Q: The target is the chemotaxis protein CheW: MINDSKEYLSFVIEEEEYAIDILDVREVRGWTHIRALPNSPSYILGVLELRGEYIPIIDLRQKFGFEPSQISDLTVVILLKFNSSSLGIIVDAVADVYPLTQEQVQPPPLGGEHPRYRYIKGIANINNKHIILVKLEKFFDLQELDQVLSDKIS

The starting minibinder is: SKKYTLEKYLLWIENDDPDVDYDAFQVYFKLTDKNGKIAKEVDKLFYANKYDPEDMKEKYSEALKLFVKLRKEFYKIMQ

A: All structures and binding outcomes here are computed by a model, not measured.

Q: How does p.Ser61Gln, in the binder's helix, fare?

A: It ranks lower than the start, which remains the incumbent. Ser61 hydrogen-bonds to target Glu7. The longer glutamine may fit that spacing poorly, but the model cannot place this candidate reliably, so its contacts are unknown.

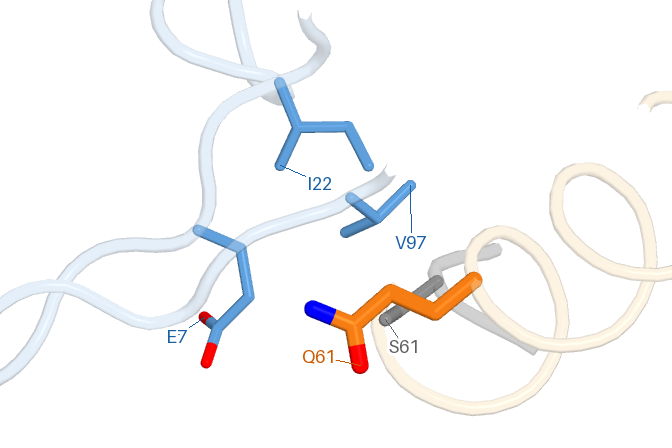
The p.Ser61Gln edit, with the old side chain gray, the new one orange, and target Glu7, Ile22 and Val97 blue. Only one of the repeated predictions is pictured each time, with dashes for its possible hydrogen bonds; some don't hold up in repeat predictions, and the text doesn't count them.

Q: What about p.Lys8Arg, in the first strand?

A: The calculation disfavors it. Lys8 pairs backbone to backbone with target Gly30 and hydrogen-bonds to the backbone of target Asp73 and Thr75. Arginine keeps the charge, but its broad tip may suit that loop less well. No trustworthy pose is available to check this.

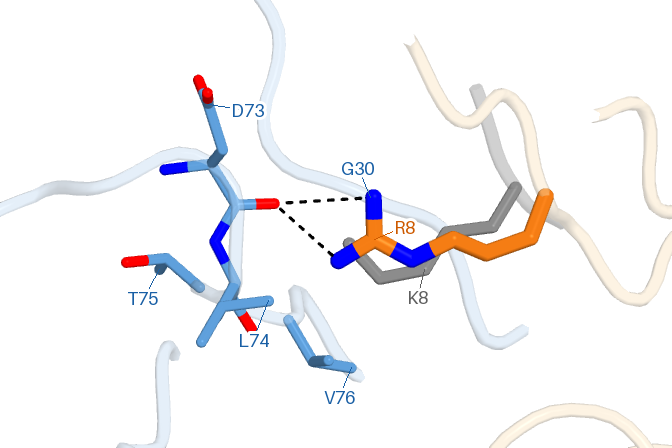
The p.Lys8Arg edit with target Gly30, Asp73 and Thr75.

Q: And p.Lys2Tyr, in the binder's opening loop?

A: Computed binding goes down. Lys2 forms a salt bridge with target Asp73, which neutral tyrosine cannot replace. That loss is a plausible cause, though the candidate's placement is uncertain.

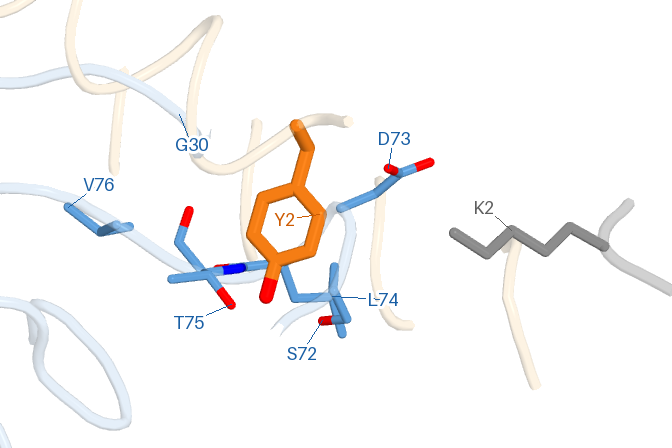
The p.Lys2Tyr edit laid onto the earlier design's pose, with target Ser72, Asp73 and Leu74.

Q: What happens with p.Leu11Arg + p.Ala39Val, in the first and third strands?

A: The pair ranks higher and becomes the incumbent. Arg11 rests against target Glu27 as leucine did, perhaps adding electrostatic attraction, although the positive target Arg51 is also close. Val39 has no consistent contact with CheW. Elsewhere, binder Val68 now meets target Val94, and binder Arg71 hydrogen-bonds to the backbone of target Asp92. Neither edit can be credited alone.

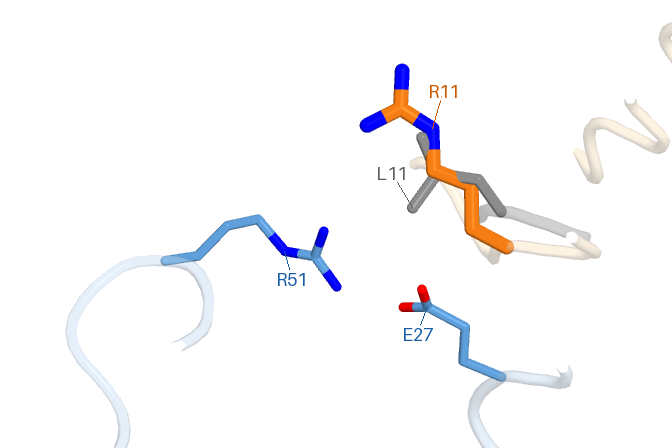
The p.Leu11Arg edit with target Glu27 and Arg51.

Q: How does p.Tyr4Arg, early in the first strand, compare?

A: It ranks below the incumbent. Tyr4 only grazes target Asp73. Arginine could in principle pair with that acid, but no reliable pose emerges, and the contacts leave the drop unexplained.

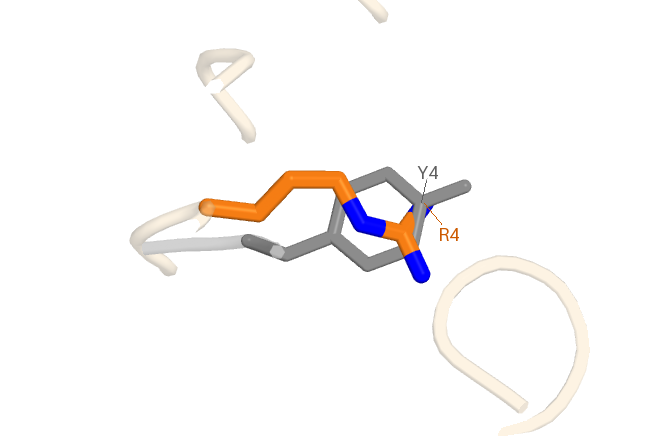
The old and new side chains of p.Tyr4Arg.

Q: What does p.Tyr75Phe do, late in the helix?

A: Computed binding is about unchanged, so the incumbent keeps tyrosine. Both rings lie against target Leu74, suggesting that the hydroxyl adds little.

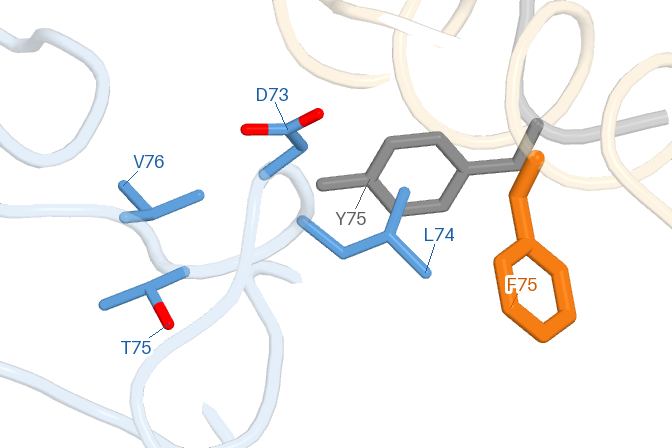
The p.Tyr75Phe edit with target Asp73 and Leu74.

Q: And p.Arg71Ser, one helical turn earlier?

A: The calculation strongly favors it, and it is carried forward. Arg71 hydrogen-bonds to the backbone of target Leu74 and Asp92 and leans on target Val76 and Ala93, whereas serine merely brushes target Leu74 and Val94. Binder Lys8 also loses its bond to target Thr75. However, binder Leu64, Phe67 and Lys72 gain packing against target Val28, Val76 and Ala95, respectively. The smaller residue probably lets the helix settle onto this hydrophobic surface.

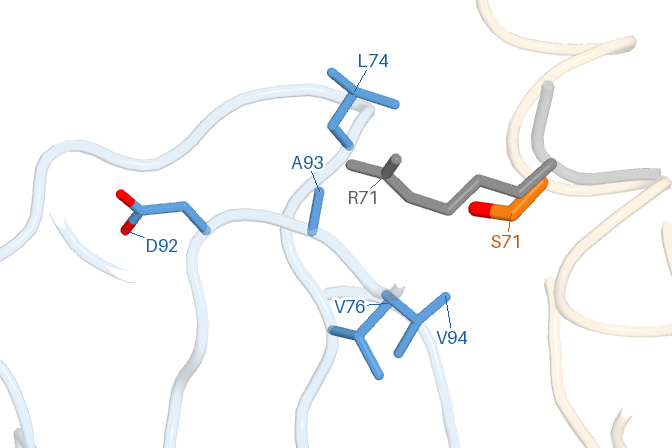
The p.Arg71Ser edit with target Leu74, Val76, Asp92, Ala93 and Val94.

Q: What about its neighbor, with p.Lys72Ala?

A: Computed binding falls sharply. Lys72 lies against target Ala95 and hydrogen-bonds to its backbone, while alanine makes no lasting contact. Despite gains around target Asp73 and Leu74, binder Leu64 and Phe67 lose target Val28 and Val76, so the lysine may help keep the helix seated.

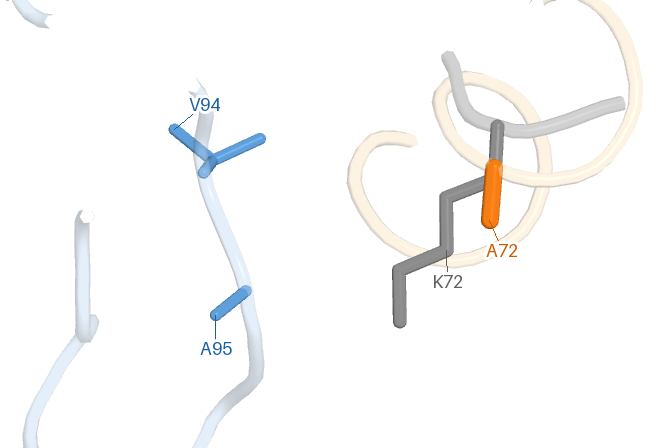
The p.Lys72Ala edit with target Val94 and Ala95.

Q: How does the helix take p.Ser61Tyr + p.Lys65Tyr?

A: This candidate ranks lower. Target Glu7 loses both the hydrogen bond from Ser61 and the salt bridge from Lys65. Tyr61 spreads over target Glu7, Val97 and Pro99, while Tyr65 hardly reaches Val97. A new salt bridge from binder Lys57 to Glu7 apparently does not compensate, though this pair alone cannot show which edit is responsible.

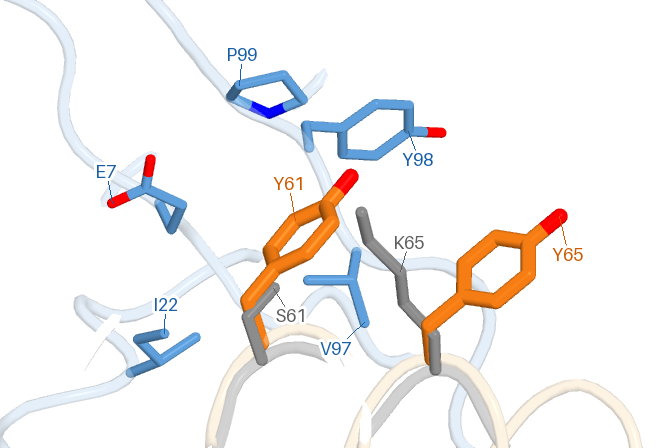
The p.Ser61Tyr + p.Lys65Tyr edits with target Glu7, Val97 and Pro99.

Q: Back in the first strand, what does p.Lys8Thr give?

A: It ranks far lower. Threonine keeps the backbone pairing with target Gly30 but loses lysine's hydrogen bond to the backbone of target Asp73, presumably because it is too short. The helix gains contacts with target Asp96 but gives up packing at target Ile22, Val28 and Val76. Together with the arginine result, this suggests that both lysine's reach and its compact tip matter.

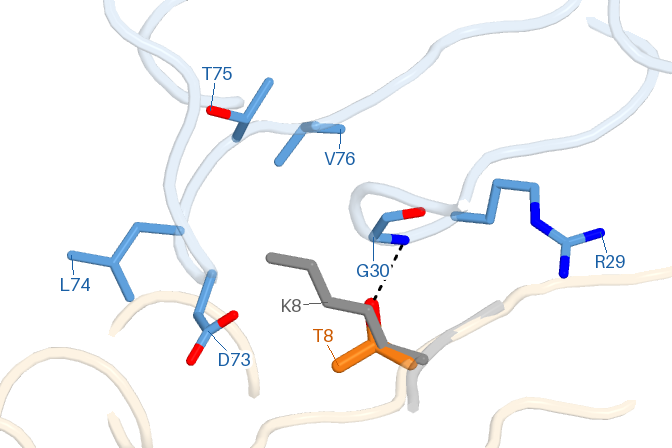
The p.Lys8Thr edit with target Arg29, Gly30 and Asp73.

Q: And p.Lys2Asn + p.Lys8Pro?

A: The pair is strongly disfavored. Pro8 still pairs with the backbone of target Gly30, but target Asp73 loses both the salt bridge from Lys2 and the hydrogen bond from Lys8. Some helix packing disappears too. Releasing that target loop is a likely cause, though each edit's share is unknown.

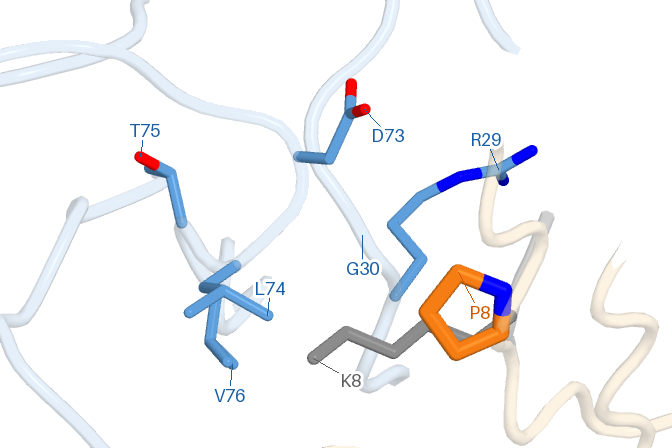
The p.Lys8Pro edit with target Gly30, Asp73 and Leu74.

Q: What about p.Trp12Leu, farther along that strand?

A: Computed binding goes up, making this the incumbent. Neither side chain steadily touches CheW, but binder Phe67 gains contact with target Arg29. Removing the bulky ring may let the binder adjust internally, although the contacts offer no direct explanation.

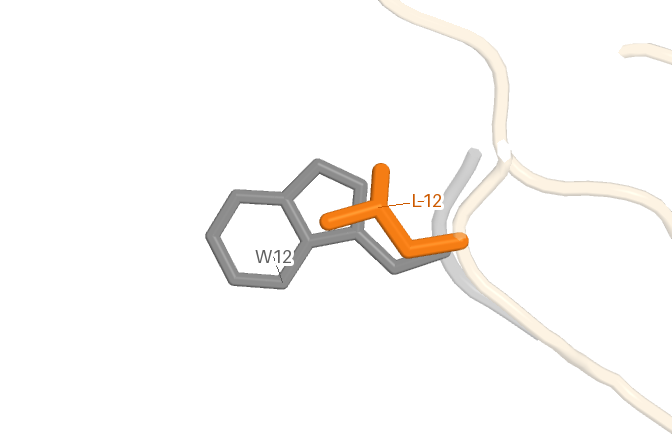
The old and new side chains of p.Trp12Leu.

Q: How does p.Lys65Tyr fare by itself?

A: It ranks far below the incumbent. Lys65 forms a salt bridge with target Glu7 and lies along target Val97, whereas tyrosine only skims target Asp96 and Val97. The site appears to suit a flexible chain with a positive tip. The milder drop alongside p.Ser61Tyr hints that Tyr61 partly compensates, but the incumbents differ.

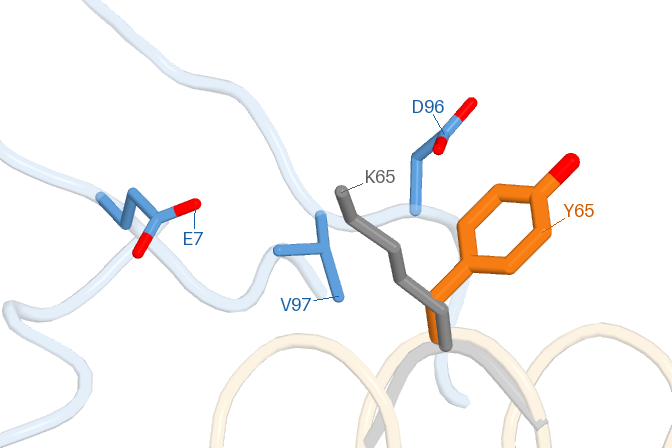
The p.Lys65Tyr edit with target Glu7, Asp96 and Val97.

Q: What comes of p.Tyr60Phe + p.Val68Phe, both in the helix?

A: The calculation disfavors the pair. Phe60 stays against target Ile22 and Val25 but lacks tyrosine's hydrogen bond to the Val25 backbone. Val68 touches target Val94 and Ala95, while the larger Phe68 reaches target Leu9, Val76 and Val94. Binder Phe67 loses Val94, which may reflect crowding.

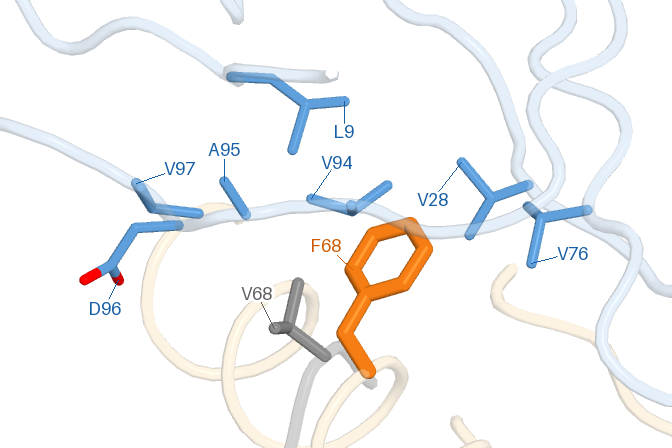
The p.Val68Phe edit with target Leu9, Val76, Val94 and Ala95.

Q: And p.Tyr60Phe alone?

A: It ranks about level, and the incumbent stands. The ring still covers target Ile22 and Val25, so the lost hydrogen bond seems dispensable. This points to p.Val68Phe as the likely liability in the previous pair.

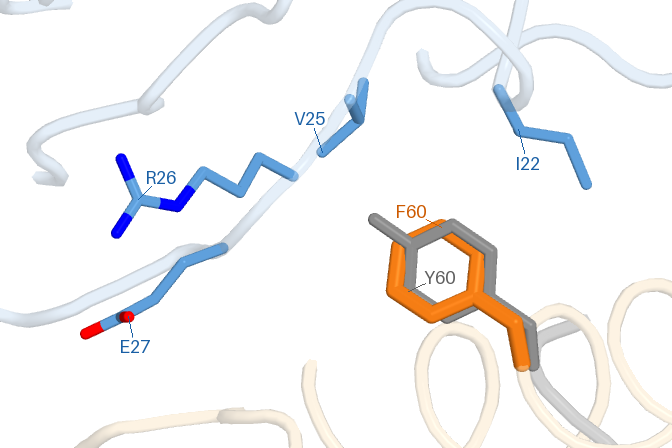
The p.Tyr60Phe edit with target Ile22 and Val25.

Q: What does p.Leu64Lys do, one turn along the helix?

A: Computed binding drops steeply. Leu64 nestles among target Leu9, Ile22 and Val28. Burying a charge in that hydrophobic patch is probably costly, though the model finds no dependable arrangement for this candidate.

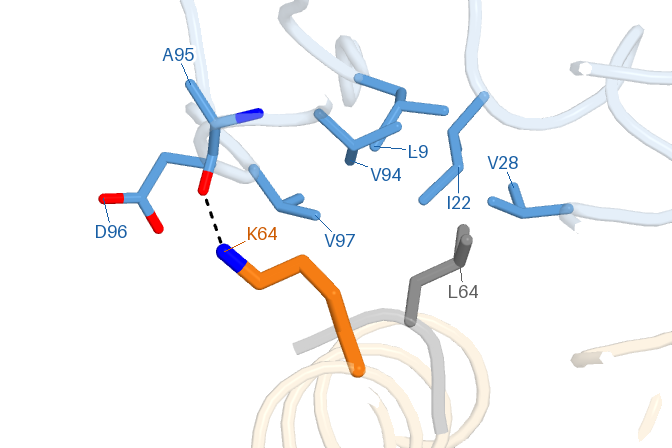
The p.Leu64Lys edit with target Leu9, Ile22 and Val28.

Q: How about p.Lys65Arg + p.Phe67Tyr?

A: This candidate ranks much lower. Arg65 keeps the salt bridge with target Glu7 and adds a hydrogen bond to the backbone of target Val97. Tyr67 retains target Val28 and Val94 but loses target Arg29 and Val76, and binder Leu10 and Leu64 no longer pack against Val28. The added hydroxyl may fit poorly on this largely nonpolar surface, but neither edit is isolated.

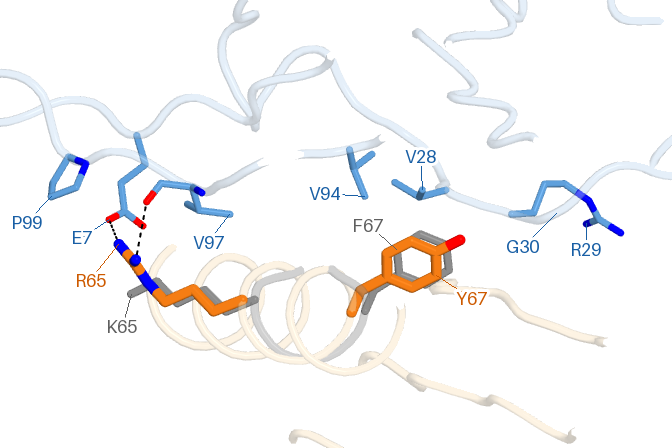
The p.Lys65Arg + p.Phe67Tyr edits with target Glu7, Val28, Arg29, Val94 and Val97.

Q: Which design ranks highest overall?

A: It carries p.Leu11Arg + p.Trp12Leu + p.Ala39Val + p.Arg71Ser, ranks far above the start and has a confidently predicted interface. Its sequence is: SKKYTLEKYLRLIENDDPDVDYDAFQVYFKLTDKNGKIVKEVDKLFYANKYDPEDMKEKYSEALKLFVKLSKEFYKIMQ

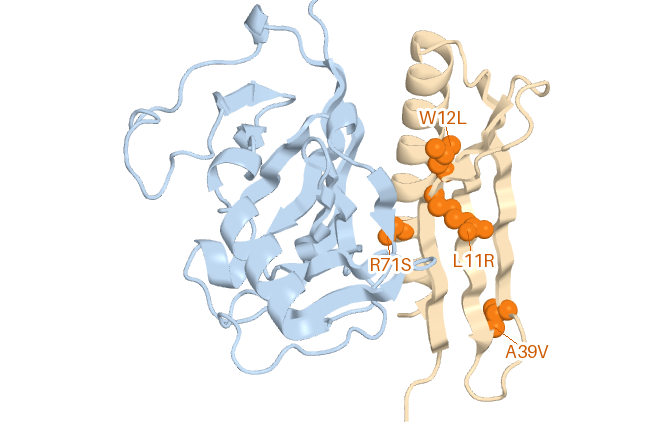
The final complex, with CheW pale blue, the binder pale orange and side chains that differ from the start as orange spheres.

Q: What does CheW want from a binder?

A: The predictions favor a strand that pairs with target Val28 and Gly30 through binder positions 10 and 8, beside a closely seated helix. On that helix, they favor Leu64, Phe67 and a compact Val68 against the target's hydrophobic surface, with either tyrosine or phenylalanine at 60 and 75. Binder lysines supply the polar anchors: Lys8 to the backbone of target Asp73, Lys65 to target Glu7 and Lys72 to the backbone of target Ala95. Lysine is also preferred at 2.

Serine is strongly favored over arginine at binder position 71, despite making less contact itself, and it also outranks glutamine at 61. Leucine is favored over tryptophan at 12, and Arg11 and Val39 are supported only as a pair. The predictions argue against a charge at 64, a bulky ring at 68, tyrosine at 65, and shortening the lysines at 8 or 72. Even edits that keep the charge, such as arginine at 8, can lower computed binding.